# Fitting a minibinder to a response regulator

A histidine on one of the target's helices sat at the heart of this site, amid threonines and basic side chains. The target was an Actinomycetes response regulator transcription factor, possibly a single domain of it, and the binder was a 92-residue miniprotein. Every structure and binding effect described here was computed, not measured.

Target sequence: ATPAGNRARELARLAGQRSPGSTTGGQVELTAREREVARLAAQGLRTRDIAGRLRVSPRTVDTHLAHIYGKLGVSSRVELVRLLSVAP

Starting binder: MSEKEKIELQIKGIEKVPNDEGLNLEDYIDLFKSTIDNKEIFLERVRRLRKKGKLSKKLEKRVKKALKRQRKYINRLIKNIIKEYKEEVKKQ

Backbone model:
């Protein structure tokens, strides 16, 4: 077997290591990029500004925001900010 | 928001998924993880709504279309991860 076939399997395993066994009480951890995007959004930076800071496209930032909202069960930046400011 | 509304919000996000070119390996892996998590949450919400008998035929169709789009995006991320990993190995 070639390293390429084993590589694809290893990447899928790596992606799965953090989620399947880590979910507690219905919470799913944010990825590193999701945490950074959430932090910057909570500071009031707009999508374009976040994209520039992280050197990704604005649409990539929108993808991260959509995933963050899905994970946290919120639908707006206001709700995101409120949720993050109440964390113990 | 109701479960139906959360599903609809997720569908809109899936429909807007970009062409992610030019990212480094770490970013592609992060997006892959982010997308897999989103898919699992989405499927669980759909399962719950279906169990309650509240998943209309119209919404079921939208869900199936969204899942197909998400599968294509995941496959693209995997391809880009492999490509970027090969590039990283070559630089060593």
């Amino acid at each position: 077997a070639t390293p390429a076939g084993n590589r694809a399997r290893e990447l899928a395993r790596l992606a799965g290591q953090r989620s399947p066994g880590s979910t507690t009480g219905g919470q799913v951890e944010l990825t590193a990029r999701e945490r950074e995007v959430a932090r910057l959004a909570a500071q009031g930076l707009r999508t374009r500004d976040i994209a520039g800071r992280l050197r990704v496209s604005p649409r990539t930032v929108d993808t991260h925001l959509a995933h963050i909202y899905g994970k946290l069960g919120v639908s707006s930046r206001v709700e995101l900010v409120r949720l993050l400011s109440v964390a113990p | 928001m109701s479960e139906k509304e959360k599903i609809e919000l997720q569908i809109k996000g899936i429909e807007k998924v970009p062409n992610d070119e030019g990212l480094n390996l770490e970013d592609y892996i992060d997006l892959f993880k982010s997308t897999i998590d989103n898919k699992e949450i989405f499927l669980e919400r759909v399962r719950r709504l279906r169990k309650k008998g509240k998943l209309s035929k119209k919404l079921e169709k939208r869900v199936k279309k969204a899942l197909k789009r998400q599968r294509k995006y995941i496959n693209r991320l995997i391809k880009n991860i492999i490509k970027e990993y090969k590039e990283e190995v070559k630089k060593q």

That histidine, target H67, met S34 and N38 on the binder's second helix, which supplied most of the starting interface. The binder's first helix and the loop after it also reached the target. Each variant was built from the working design, meaning the best so far, and compared with it.

## 1. P18→R, F32→A, N38→R

Loop residue P18 rested on target R59. In the second helix, F32 grazed target L11 and N38 lay against target H67. The prediction was a large regression from the working design, and no reliable complex emerged. Added arginines may have suited this basic surface poorly, though no replacement was tested alone.

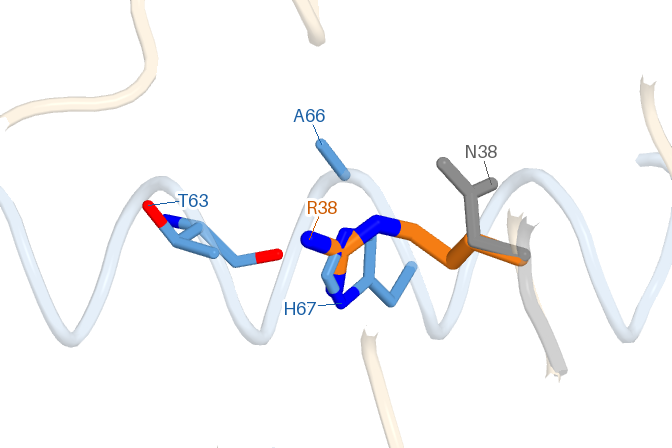
N38→R overlaid on the earlier pose, with the old side chain gray, the new one orange and target T63, A66 and H67 blue. In every panel, a dashed line is a polar contact in that particular model; a bond that most other predictions lack is treated as absent in the text.

## 2. D20→Y, L31→S, I41→W

D20 hydrogen-bonded from the loop to target T60. Along the second helix, L31 covered target T60 and H64, and I41 met target V28 and K71. This variant was predicted to bind far more loosely and could not be placed with confidence. Serine may have left a gap, or either aromatic ring may have crowded the interface.

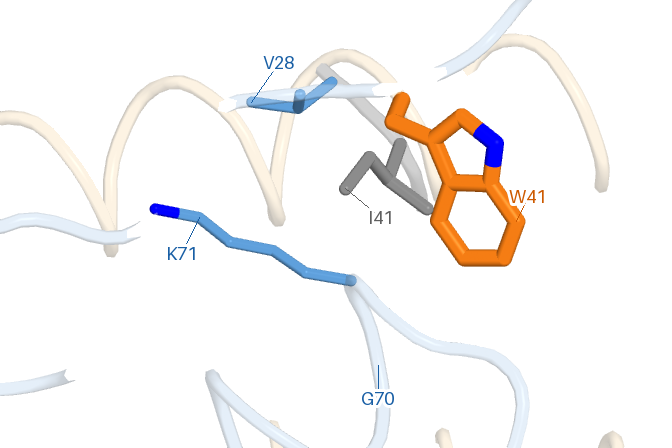
I41→W on the earlier pose, beside target V28, G70 and K71.

## 3. L31→H, N38→D, R45→L

These all lay in the second helix: L31 against target T60 and H64, N38 against target H67, and R45 hydrogen-bonded to the backbone of target G70. Together, the replacements appeared to strongly disfavor predicted binding. No dependable arrangement was found, perhaps because histidine made a packing position polar and leucine's side chain could not donate a hydrogen bond.

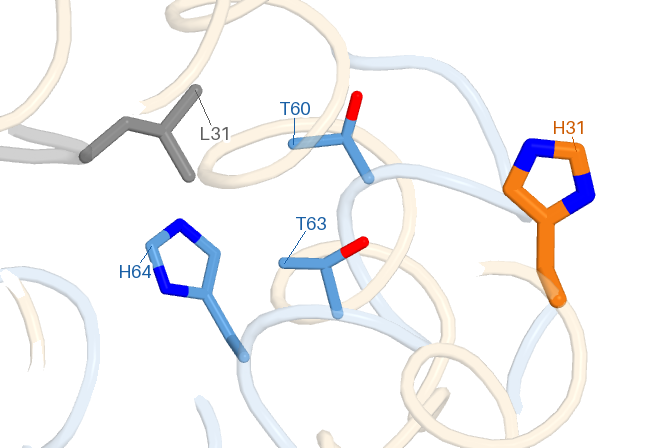
L31→H on the earlier pose, with target T60, T63 and H64.

## 4. L9→N

L9, in the first helix, leaned on target S75. The computed result was a regression, so leucine stayed. Asparagine found no steady partner, and binder K33 lost its contact with target T31. A short polar amide probably packed less well here than leucine had.

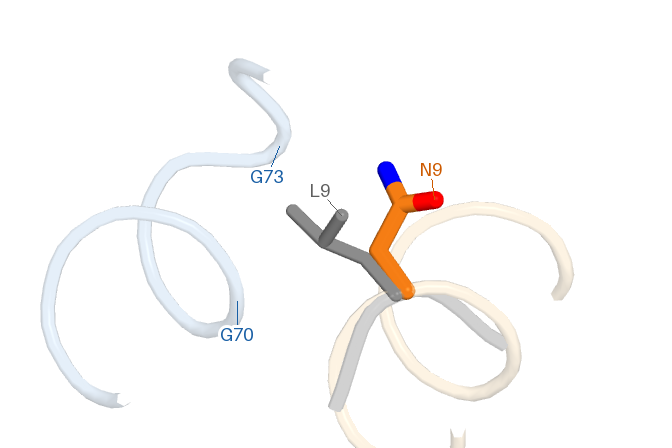
L9→N near target G70 and G73, with the old binder overlaid on the new pose.

## 5. P18→T

The loop proline sat against target R59. Its replacement was predicted to bind more tightly than the working design. T18 hydrogen-bonded to that arginine, a plausible source of the gain, since threonine offers a hydroxyl where proline has only a hydrocarbon side chain. T18 was carried forward.

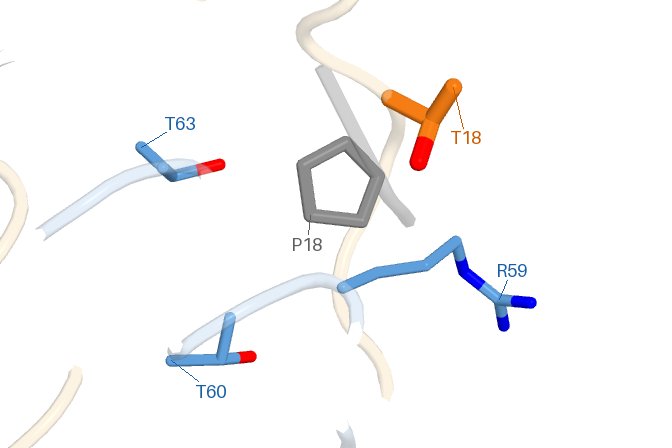
P18→T with target R59, T60 and T63.

## 6. F32→Y

In the working design, F32 of the second helix had no steady target contact. Taken on its own, the replacement appeared to disfavor modelled binding and was dropped. Tyrosine found no lasting partner either, although the binder shifted. The contacts did not explain the loss.

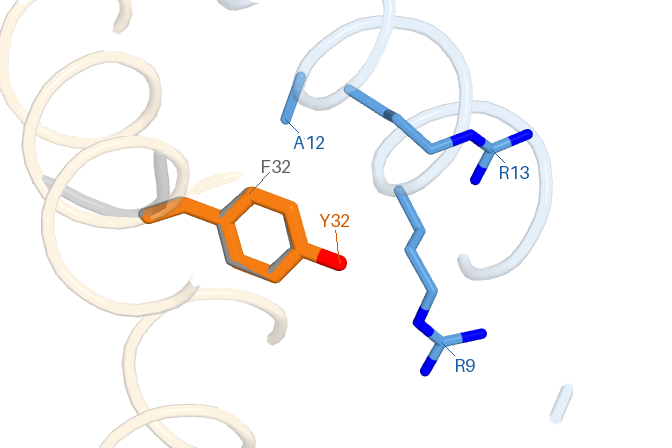
F32→Y near target R9, A12 and R13, with the old binder on the new pose.

## 7. L9→K, V17→Y, K33→E

L9 touched target S75, loop residue V17 brushed target T63, and K33 in the second helix met target T31. The variant was a predicted step back from the working design.

In a shifted pose, K9 lay against target Y69 and G70, Y17 spread over target D62, T63 and A66, and E33 hardly reached target T31. Binder D27 traded its salt bridge with target R33 for hydrogen bonds to target S57 and T60. Meanwhile D20 lost target T60 and L31 lost target H64, which may have outweighed the gains.

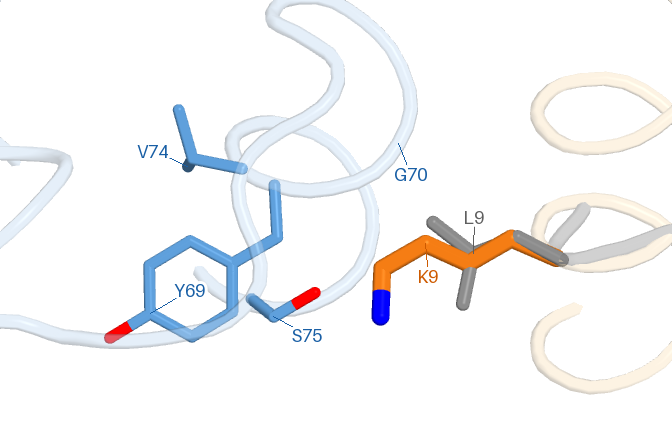
L9→K among target Y69, G70, V74 and S75, with the old binder on the new pose.

## 8. V17→P, D30→P, R45→A

V17 skimmed target T63, and R45 bonded to the backbone of target G70. D30, in the second helix, hydrogen-bonded to target T31 and the backbone of target A32 and R33, also resting against that arginine. Binding was expected to be far looser, with no trustworthy pose. Proline at 30 could have both removed those bonds and distorted the helix, but its effect was not isolated.

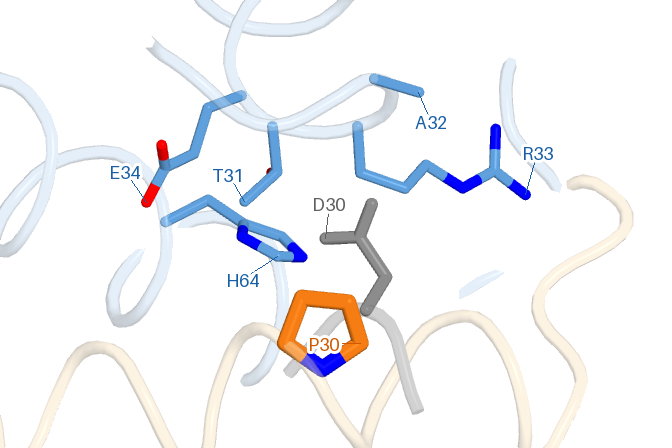
D30→P on the earlier pose, with target T31, A32, R33, E34 and H64.

## 9. N19→G, L23→Y, T35→H

In the loop, N19 just reached target R59 and L23 lay on target V56. T35, in the second helix, met target H67. As a set, the replacements appeared to disfavor predicted binding.

G19 had no steady contact, Y23 met target S57, and H35 touched target T63 and H67. The binder moved, bringing D37 near the like charge of target E34. D20 lost its bond to target T60, D27 its bridge to target R33, and L31 its packing against target H64. The larger rings may have displaced the helix.

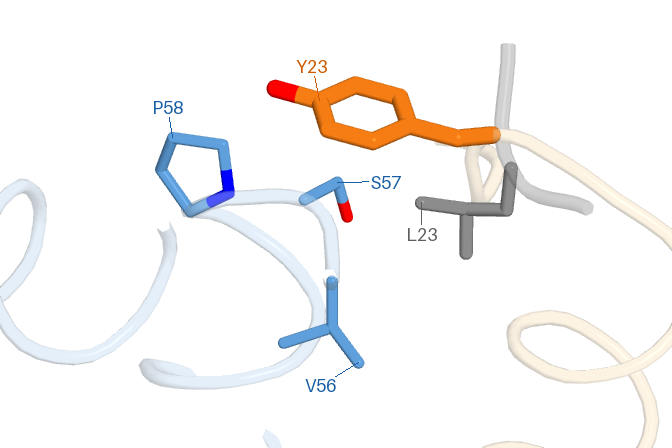
L23→Y beside target V56, S57 and P58, with the old binder on the new pose.

## 10. D27→E, K33→E, D37→S

Along the second helix, D27 formed a salt bridge with target R33, K33 touched target T31, and D37 packed and paired with target K71. The prediction was an improvement, and all three replacements entered the working design.

The pose shifted. E27 lay against target V56 and hydrogen-bonded to target T60 and the backbone of target S57. E33 kept the contact with target T31 and bridged to target R7, while S37 hydrogen-bonded to target K71. Elsewhere, L9 moved from target S75 to G70, and D20 exchanged target T60 for a salt bridge with target R59. Glutamate's longer reach at 27 may have helped, but the credit belonged to the set.

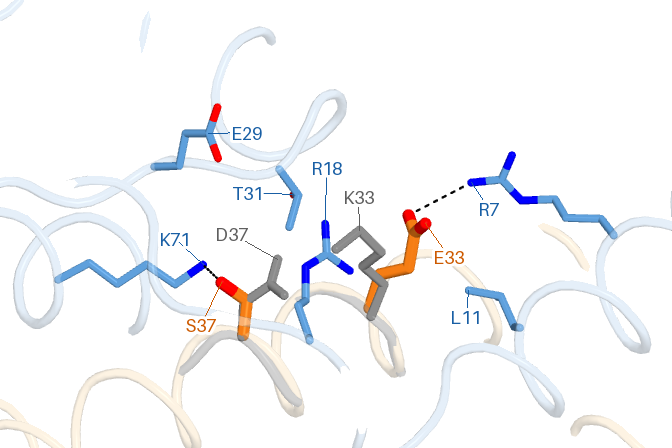
D37→S and K33→E with target R7, T31 and K71, the old binder overlaid on the new pose.

## 11. E33→K

E33 paired with target R7 and rested on target T31. With lysine restored, predicted binding was on par with the working design, which kept E33. The salt bridge vanished and K33 only grazed target T31, but the binder shifted and S34 gained a hydrogen bond to target H64. The bridge thus seemed dispensable, pointing to E27, S37 or both for the preceding gain.

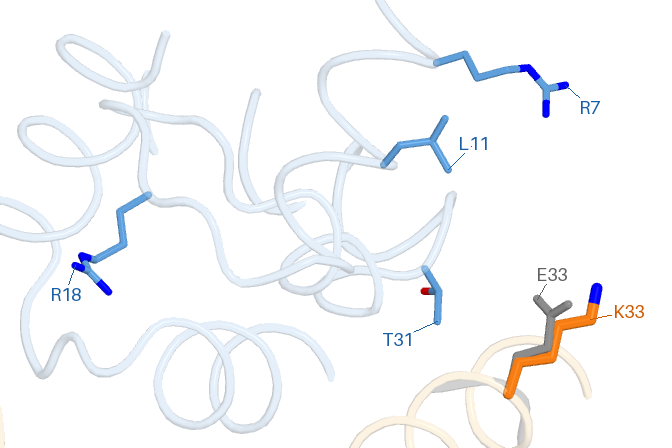
E33→K with target R7, L11, R18 and T31.

## 12. E27→K

E27 touched target V56 and hydrogen-bonded to target S57 and T60. On its own, the replacement appeared to strongly disfavor computed binding, leaving no credible complex. Lysine's side chain cannot accept hydrogen bonds as a carboxylate does, and nearby target R59 may have repelled it. The same charge reversal thus mattered far more here than at 33.

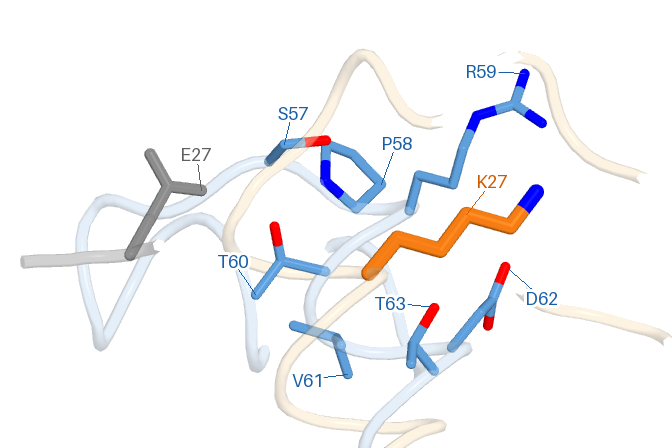
E27→K on the earlier pose, beside target S57, R59 and T60.

## 13. L9→V, E33→D, I41→T

L9 now lay on target G70 and G73, E33 met target R7 and T31, and I41 covered target V28 and K71. The modelled result was a large regression without a reliable pose. Every side chain became smaller. Since position 33 had tolerated lysine, reduced packing at 9 or 41 seemed the likelier cause.

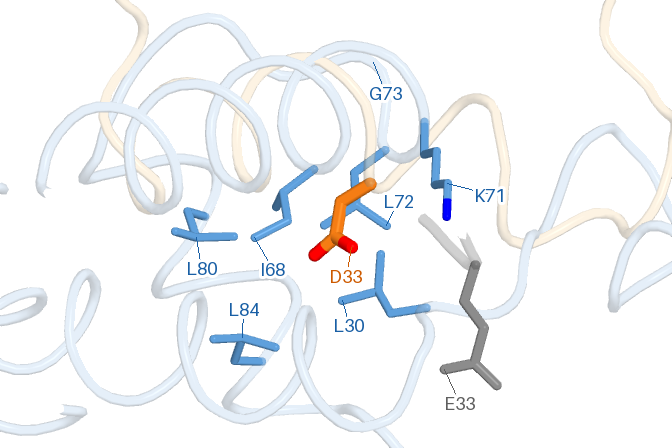
E33→D on the earlier pose, with target residues including L30, I68, K71 and L72.

## 14. D30→V, L31→T, E33→R

D30 formed salt bridges with target R7 and R33, L31 nestled against target T60, T63 and H64, and E33 met target R7 and T31. The variant was predicted to be far looser, and its placement was uncertain. Removing both acids near target R7 probably spoiled the charge match, while valine and threonine, branched close to the backbone, may have weakened the helix.

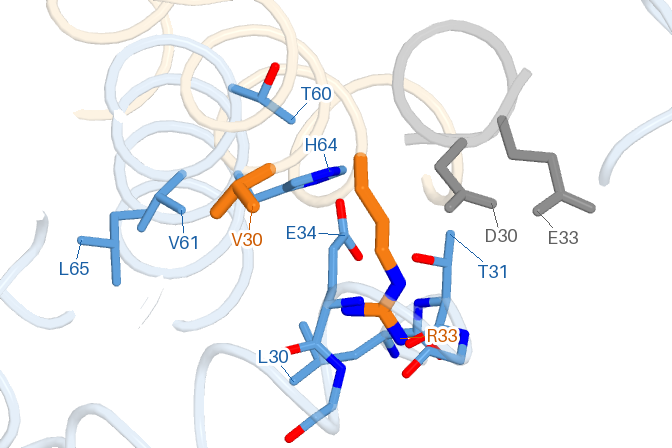
E33→R and D30→V on the earlier pose, with target T31, A32, E34 and H64.

## 15. F32→Q, E33→V, E44→Q

In the second helix, F32 now rested on target L11, E33 met target R7 and T31, and E44 had no steady partner. Jointly, the replacements appeared to weigh heavily against predicted binding. No convincing pose remained. Losing the phenyl ring may have cost packing against the target or within the binder, though the causes could not be separated.

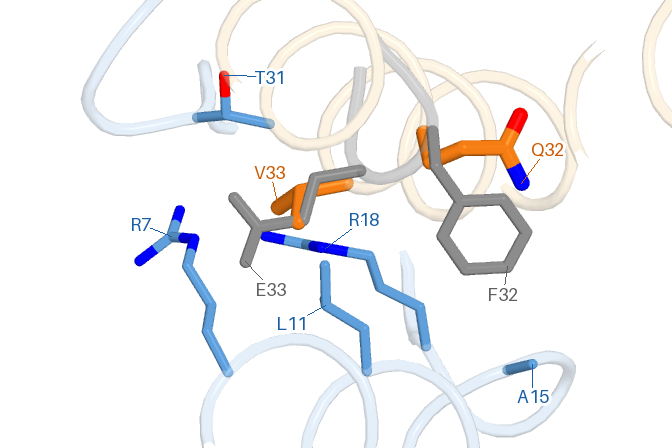
E33→V and F32→Q on the earlier pose, with target R7, L11, A15, R18 and T31.

## 16. I29→Q

I29, in the second helix, lay against target R7. The prediction showed essentially no change, and isoleucine stayed. Glutamine made no steady contact, while D20 gained a hydrogen bond to target S57 and S34 to target H64. Either the old packing mattered little or these bonds compensated.

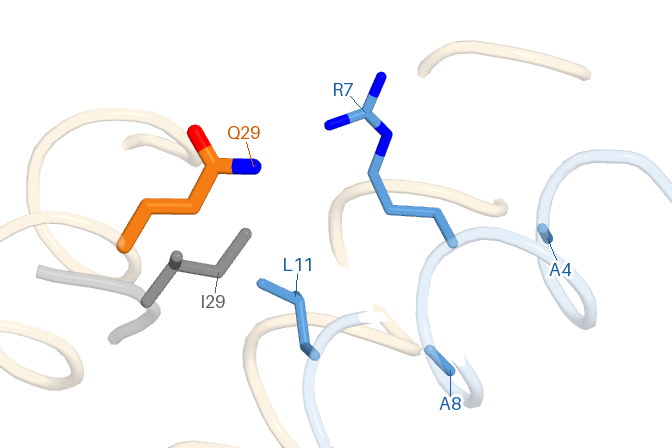
I29→Q with target A4, R7, A8 and L11.

## 17. L23→I, L25→I, Q92→N

L23 brushed target S57 and T60 from the loop, L25 in the second helix met target A4, and terminal Q92 grazed target T2. Predicted binding was far looser, with no dependable complex. Such light contacts hardly explained so large a loss, although isoleucine's different branching might have disturbed the binder's own packing.

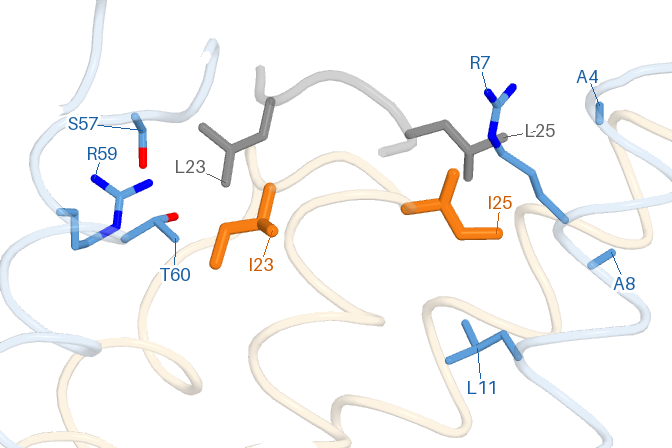
L25→I and L23→I with target residues including A4, R7, S57 and T60.

## 18. V17→N

Loop residue V17 sat against target T63. Taken alone, the replacement appeared neutral for predicted binding, and valine was retained. Asparagine only skimmed that threonine, suggesting that close packing here contributed little.

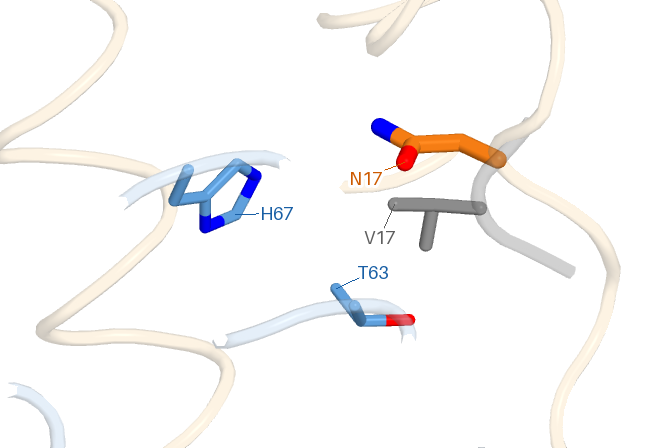
V17→N with target T63 and H67.

## What this target wanted from a binder

The best design overall was variant 10, carrying P18→T, D27→E, K33→E and D37→S. It was predicted to bind far better than the start, with a confidently modelled interface.

Final binder: MSEKEKIELQIKGIEKVTNDEGLNLEEYIDLFESTISNKEIFLERVRRLRKKGKLSKKLEKRVKKALKRQRKYINRLIKNIIKEYKEEVKKQ

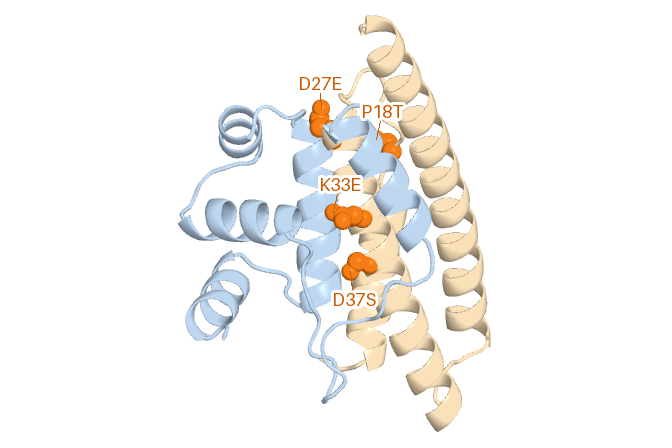
The whole final complex, with the target pale blue, the binder pale orange and side chains that differ from the start as orange spheres.

The clearest lessons came from single replacements. The predictions favored threonine at binder position 18, hydrogen-bonding to target R59, and an acid at 27, where glutamate reached target S57 and T60. They also preferred leucine to asparagine at 9, and phenylalanine to tyrosine at 32.

Combined replacements gave more tentative support to aspartate at 30 beside target R7 and R33, leucine at 31 over target T60, T63 and H64, and isoleucine at 41 against target V28 and K71. Polar residues completed the modelled interface: D20 at target R59, S34 and N38 at target H67, S37 at target K71, and R45 at the backbone of target G70 and K71. S34 was never replaced, so its importance went untested.

Positions 17, 29 and 33 each tolerated a lone replacement despite touching the target. The predictions argued against lysine at 27 and, less directly, against proline in the second helix, smaller or more polar residues at 31 and 41, and extra positive charge facing the target's arginines.